# Edits to a minibinder against a CAP domain-containing protein

The target is a CAP domain-containing protein from Eubacteriales.

Target sequence: MSEDAKTVGVGHYNGGEYGDYWDVLFTAPAATDRAEFAQEVLDLVNVQRANNGLSPVVLGDEKLNVAAQQRAVEIATVTSHTRPDGTSCFTVLDDFNVTDEATGENAAWGQVTPEEVVNDWMNSEGHRANILNPDAHKMGFGYYSDNSSEWGRQWIQIFTE

Starting binder: MYSVSIEHYSKDNKVKDMSLLKHLTKEQADALVKAMEKRYNPNGSAYGIYRAGNEITYIFRDGDEYYELTVEEER

Structure prediction before any mutation:
Amino acid sequence: MSEDAKTVGVGHYNGGEYGDYWDVLFTAPAATDRAEFAQEVLDLVNVQRANNGLSPVVLGDEKLNVAAQQRAVEIATVTSHTRPDGTSCFTVLDDFNVTDEATGENAAWGQVTPEEVVNDWMNSEGHRANILNPDAHKMGFGYYSDNSSEWGRQWIQIFTE
Amino acid sequence: MYSVSIEHYSKDNKVKDMSLLKHLTKEQADALVKAMEKRYNPNGSAYGIYRAGNEITYIFRDGDEYYELTVEEER
């Protein structure tokens, strides 16, 4: 049984038990996947940190994760660490009353799975430096999927002390 | 202290990924520049440097893609 998720375009489709109009049971990751993706990304990050002699980071509380989620939405249209209002990405922490001190932000577009995005981040000098920062203790996670956006999927980590 | 951003661009100038690091010492910021130089400019060519205000931007090429690394001194 090939659950080949190569079907594209939301709302069309001819295969499987729900056909091309919907793969309701086979839909691409959504809000529930966001929570699962957050845990999977965290686990993968902590494997990398352990391999480098670092203590694990923890997933941030709701405020930090909502802030990271807001960033994931923003980068669907403004591909920058500068927010749509012209302020630094870290002002999003103020917006959601996160008082932790930020150490960095990682952003990526287009990856389909947590394994893909963490692998890509670990193969990039700046992203890896954020993931392996010994001063980082919490990770906020954002994931936004929107077929109308250029890349379809936006991934955010915000690390704090 | 310094902040460093690294933006990775496709050949059509679209951002593919990016990272921003805060609260780096000058030595840490310089180490990132050196790591990028070693990886992308091993022959010491094909990159640019320019300044705008308190920022220094380094350009690194990777085939027809490129990276912009910007170092900014924090206040």

All structures and outcomes reported here are model predictions rather than experimental measurements.

(1) When Lys14 to Asn, Asp17 to Glu and His23 to Ala are introduced into the starting binder, predicted binding is greatly weakened. No reliable complex emerges. Originally, Lys14 forms a salt bridge with target Glu150, Asp17 rests against target Ala108 and His127, and His23 hydrogen-bonds to target Glu101. Losing polar anchors at both ends of this binding strand may be responsible.

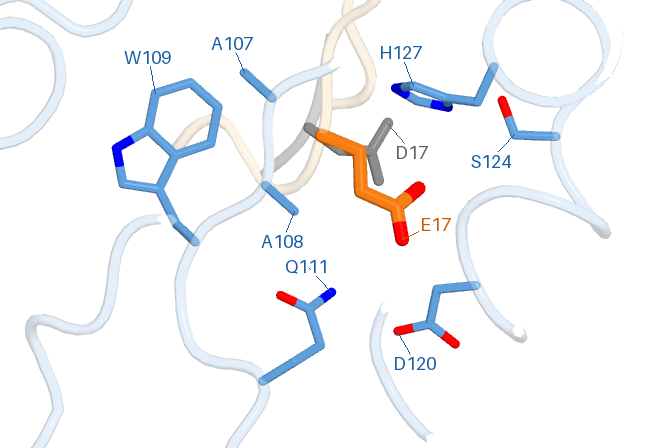
Asp17 to Glu near target Ala108 and His127, with the old side chain gray, the new one orange and target residues blue. Here and below, any dashes link polar atoms that lie close in one sampled model; the discussion ignores those that don't recur across predictions.

(2) Once Lys14 to Arg, Lys16 to Arg and Ser19 to Gly are in the sequence, expected affinity is lower. Arg14 keeps the salt bridge and reaches target Trp151, while Arg16 and Gly19 add backbone hydrogen bonds to target Trp109 and His127, respectively. However, Gly19 lacks serine's packing against target Gly126 and His127, and binder Met18 and Lys22 lose some packing too. Glycine's flexibility may loosen the strand.

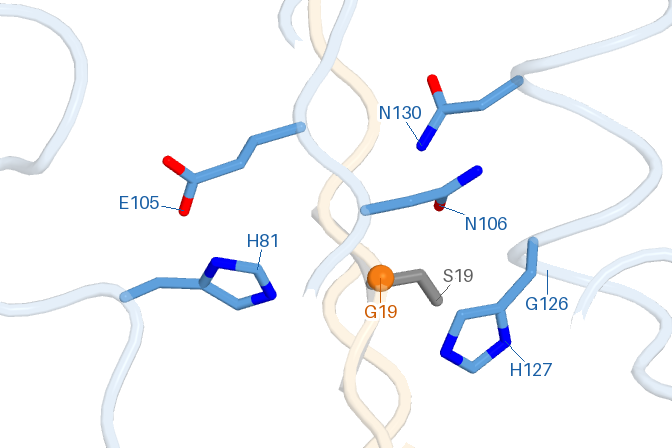
Ser19 to Gly beside target His81, Gly126 and His127.

(3) Modelled engagement of the target by the Lys14 to Phe, Leu21 to Asn and His23 to Asn mutant wanes sharply. Its placement is uncertain. Phenylalanine cannot form a salt bridge with target Glu150, and asparagine may poorly replace the packing of Leu21 on target Gly126, Ala129 and Asn130.

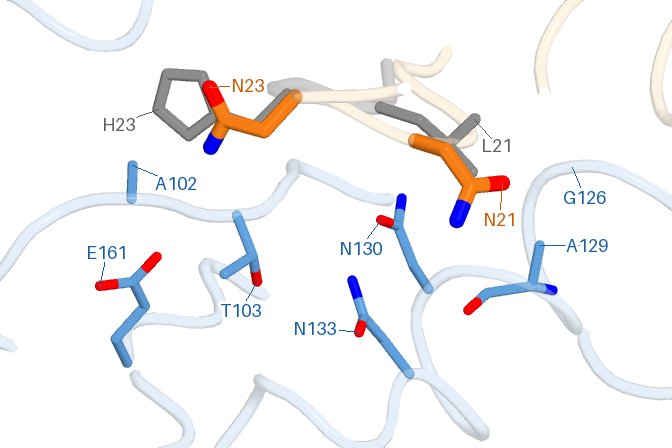
Leu21 to Asn and His23 to Asn, overlaid on the earlier pose near target Thr103, Ala129 and Asn130.

(4) When Ile6 to Leu, Lys16 to Gln and Met18 to Ala are introduced, predicted binding is much weaker. No dependable pose results. Ile6 and Lys16 only graze the target, whereas Met18 lies against target Ser80, His81, Ala107 and Trp109. Trimming it to a methyl group, which would leave that pocket unfilled, is the likeliest cause.

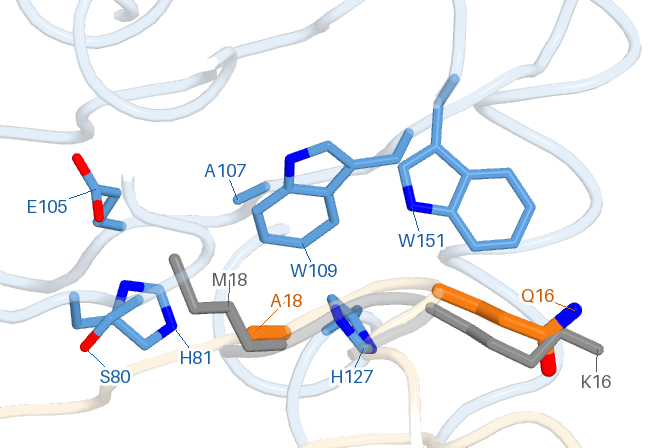
Met18 to Ala and Lys16 to Gln near target His81, Ala107 and Trp109.

(5) Once Leu21 to Thr, Lys22 to Arg and Asn43 to Asp are in place, expected affinity is higher. Thr21 trades leucine's broader packing for a hydrogen bond to target Asn130. Arg22 keeps the salt bridge to target Glu101 and adds a hydrogen bond to the backbone of target Ala102. Either bond could help, while loop position 43 makes no lasting contact. This mutant becomes the incumbent, the base for further edits.

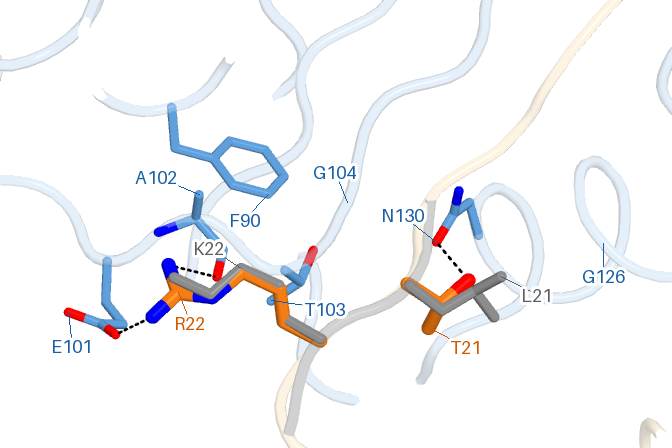
Lys22 to Arg and Leu21 to Thr near target Glu101, Ala102 and Asn130.

(6) Modelled engagement by the Val15 to Ile, Lys16 to Tyr and Ala35 to Ile mutant persists essentially unchanged. Ile15 covers target Thr79 and Trp109 as valine does, and helix position 35 still touches target Glu125. Tyr16 gains a backbone hydrogen bond to target Trp109 without evident net benefit. The incumbent stays.

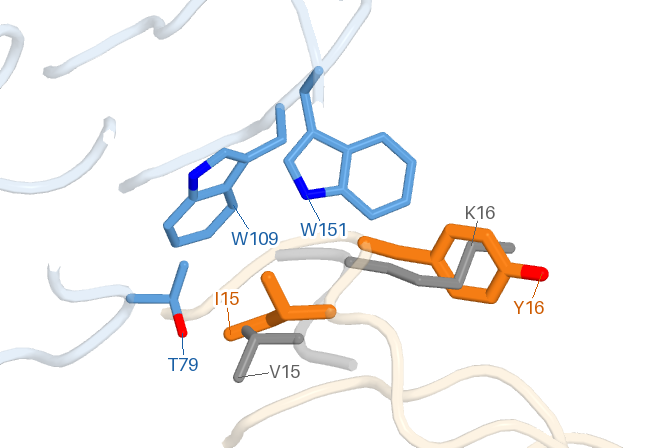
Val15 to Ile and Lys16 to Tyr near target Thr79, Trp109 and Trp151.

(7) When Met18 to Val, Ser19 to Arg and Arg22 to Ser are introduced into the incumbent, predicted binding is severely weakened. The binder finds no settled position. Valine lacks methionine's reach, arginine may crowd target Gly126 and His127, and Ser22 is probably too short to contact target Phe90 and Glu101.

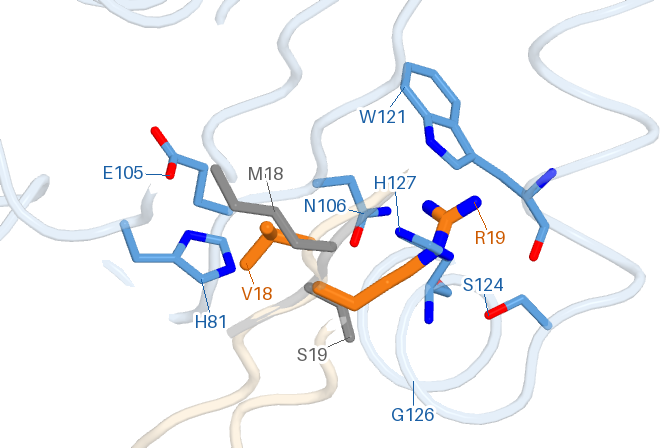
Met18 to Val and Ser19 to Arg, overlaid on the earlier pose near target His81, Gly126 and His127.

(8) Once Asp17 to Thr, Ser19 to Gln and Leu20 to Gln are present, expected affinity is far lower. The complex is poorly defined. In the incumbent, Leu20 nestles against target His81 and Phe90 while its backbone pairs with target Glu105. A polar amide probably suits those rings less well, and Gln19 may be too large for serine's space.

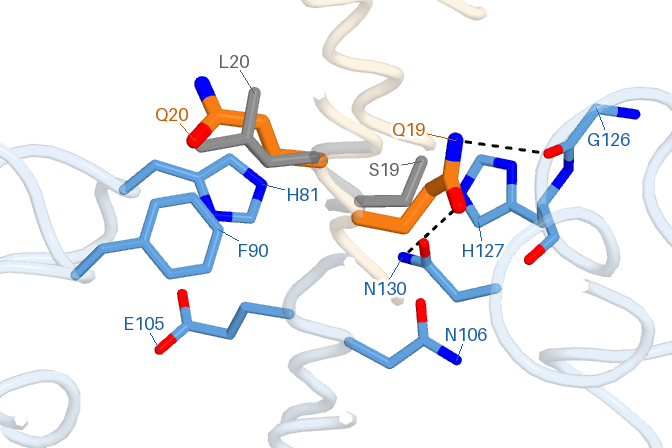
Leu20 to Gln and Ser19 to Gln near target His81, Phe90 and His127.

(9) Modelled engagement by the Thr21 to Phe, Arg22 to Ser and His23 to Arg mutant falls steeply. No trustworthy pose is obtained. Phe21 has no hydroxyl for target Asn130, and both binder residues that bond to target Glu101 are replaced, plausibly releasing this end of the strand.

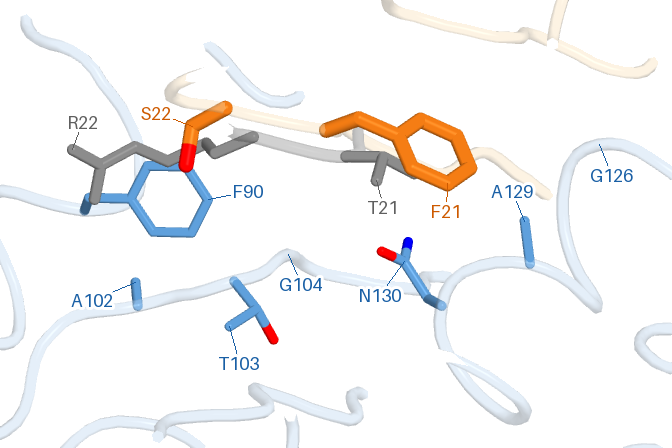
Arg22 to Ser and Thr21 to Phe near target Phe90, Ala102 and Asn130.

(10) When Ser19 to Thr, Arg22 to Leu and Arg39 to His are introduced, predicted binding is greatly reduced. The binding mode is unresolved. Leu22 cannot make side-chain hydrogen bonds, and Thr19 adds a branch at a seemingly tight site. In the binder's helix, histidine is unlikely to reproduce the bonds of Arg39 to target Glu125 and the backbone of target Asn123.

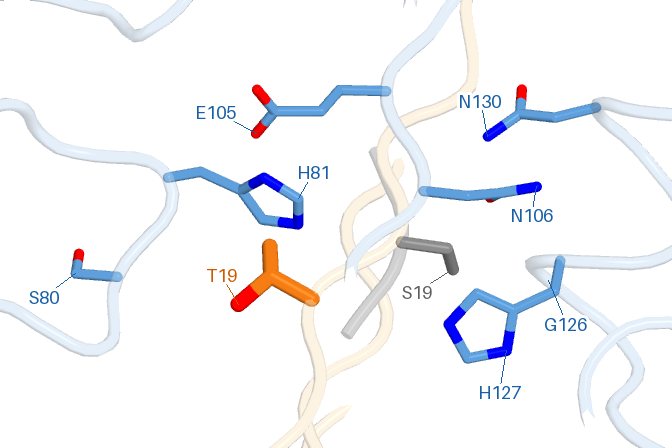
Ser19 to Thr, overlaid on the earlier pose near target His81, Gly126 and His127.

(11) Once Ile6 to Asn, Val15 to Asn and His23 to Gly are included, expected affinity is much lower. Position 6 remains peripheral. Asn15 only brushes target Trp109 and Trp151, giving up valine's packing, and Gly23 loses the hydrogen bond to target Glu101. Both ends of the binding segment therefore appear less firmly held.

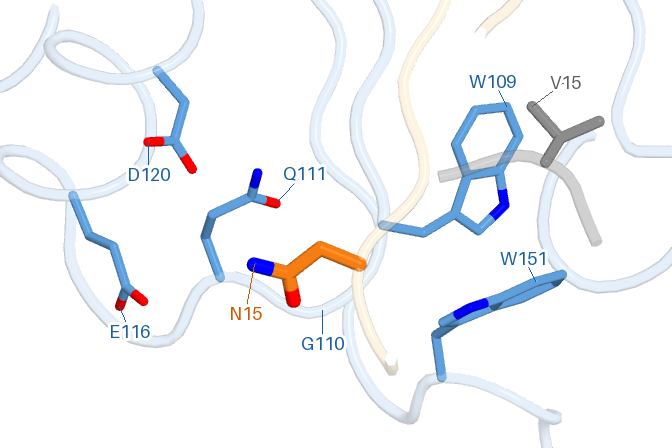
Val15 to Asn near target Trp109 and Trp151, with the old binder overlaid on the new pose.

(12) Modelled engagement by the Arg22 to Gln, Lys38 to Glu and Asn41 to Glu mutant intensifies. Gln22 gives up the salt bridge to target Glu101 but keeps the hydrogen bonds to the backbone of target Ala102 and Thr103, and now lies against both residues as well as target Phe90. Positions 38 and 41 have no persistent target contact. A snugger fit or the more negative charge could contribute. This mutant becomes the incumbent.

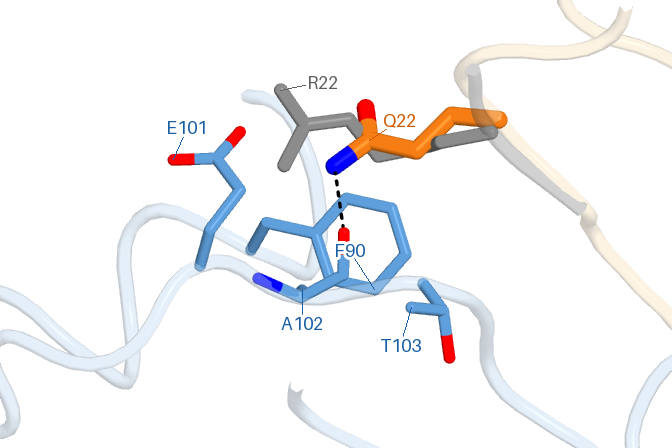
Arg22 to Gln among target Phe90, Glu101, Ala102 and Thr103.

(13) When Met18 to Ile, Ser19 to Glu and Leu20 to Phe are introduced into the incumbent, predicted binding is drastically weakened. No credible arrangement appears. All three positions contact target His81, and branched or bulkier side chains may prevent the strand from seating there.

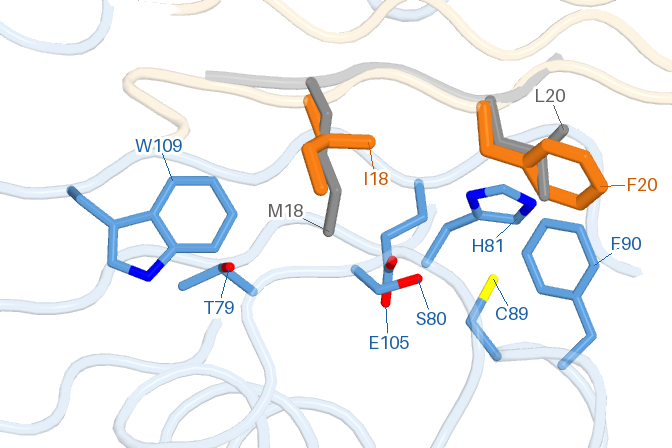
Met18 to Ile and Leu20 to Phe near target His81, Phe90 and Trp109.

(14) Once Ile6 to Leu, Leu20 to Phe and Arg39 to Met are in the sequence, expected affinity is far lower. Leu6 stays marginal, and Phe20 preserves leucine's contacts. Uncharged Met39 loses the salt bridge to target Glu125 and the hydrogen bond to target Asn123. That is the clearest loss, although the larger ring at position 20 may also carry a cost.

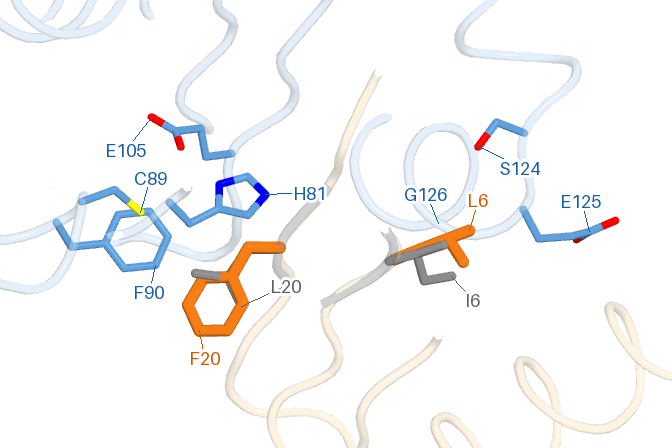
Leu20 to Phe and Ile6 to Leu near target His81, Phe90 and Gly126.

(15) Modelled engagement by the Ser5 to Thr, Leu20 to Phe and Thr21 to His mutant drops sharply. Position 5 still only skims target His81. His21 keeps a hydrogen bond to target Asn130 and adds packing. Phe20 reaches target Cys89 but loses the backbone bond to target His81, and binder Leu32 leaves target Glu125. The larger side chains may shift the binder.

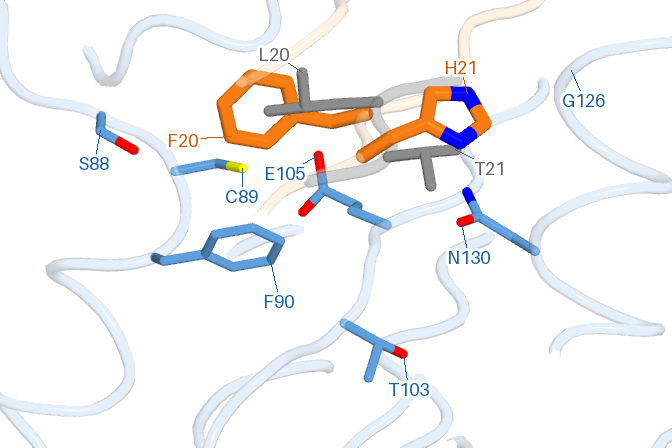
Leu20 to Phe and Thr21 to His near target Cys89, Phe90 and Asn130.

(16) When Ile6 to Arg, Thr21 to Asn and Gln22 to Lys are introduced, predicted binding is much weaker. Arg6 hydrogen-bonds to target Ser124, and Asn21 to target Gly126 and Asn130. Lys22 restores the salt bridge to target Glu101 but loses the bond to target Ala102. Binder Met18 and Met36 also lose contact with target Thr79 and Glu125, respectively. These mixed changes do not readily explain so large a decline.

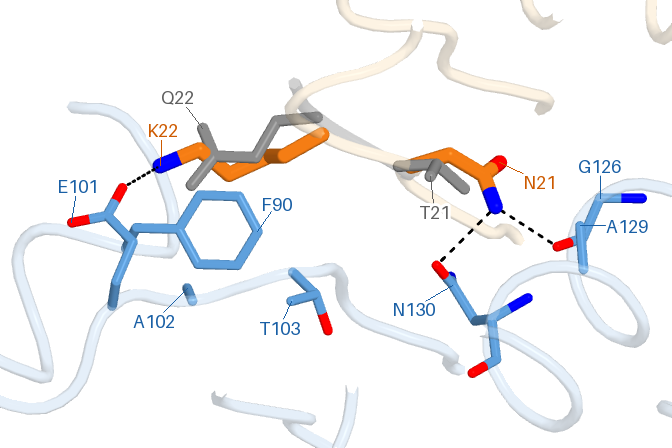
Gln22 to Lys and Thr21 to Asn near target Glu101, Ala102 and Asn130.

The best design is mutant 12, which carries Leu21 to Thr, Lys22 to Gln, Lys38 to Glu, Asn41 to Glu and Asn43 to Asp. It is predicted to bind far better than the starting binder, with a confidently modelled interface.

Final binder: MYSVSIEHYSKDNKVKDMSLTQHLTKEQADALVKAMEERYEPDGSAYGIYRAGNEITYIFRDGDEYYELTVEEER

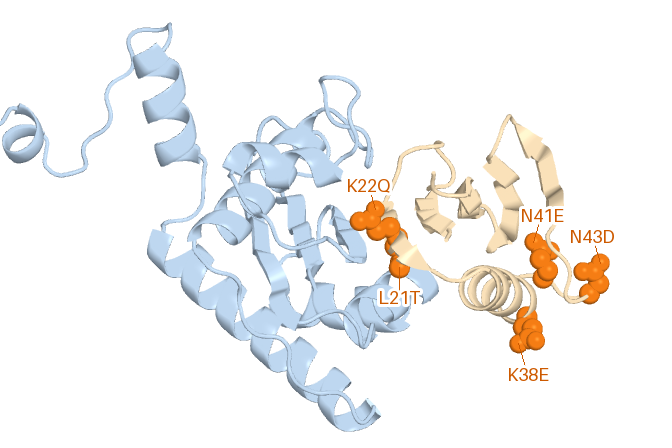
The final complex, with the target pale blue, the binder pale orange and side chains that differ from the start as orange spheres.

The predictions favor a binder strand whose backbone pairs with target Thr103, Glu105 and Ala107. At its center, they favor long, unbranched Met18 against target His81 and Trp109, small Ser19 beside target Gly126 and His127, and aliphatic Leu20 against target Phe90. Next come compact, polar Thr21 for target Asn130 and Gln22 for the backbone of target Ala102, where a positive charge appears dispensable.

Around this core, the preferred binder keeps Lys14 for target Glu150, valine or isoleucine at 15 for target Trp109, Asp17 near target His127, and His23 for target Glu101. Its helix meets target Glu125 through Leu32, Met36 and positively charged Arg39.

The predictions disfavor shortening or branching binder position 18, glycine or larger residues at 19, aromatic rings at 20 or 21, and loss of the anchors at 14, 23 and 39. Extra hydrogen bonds do not reliably help. Because every mutant combines several edits, each single-position preference remains an inference.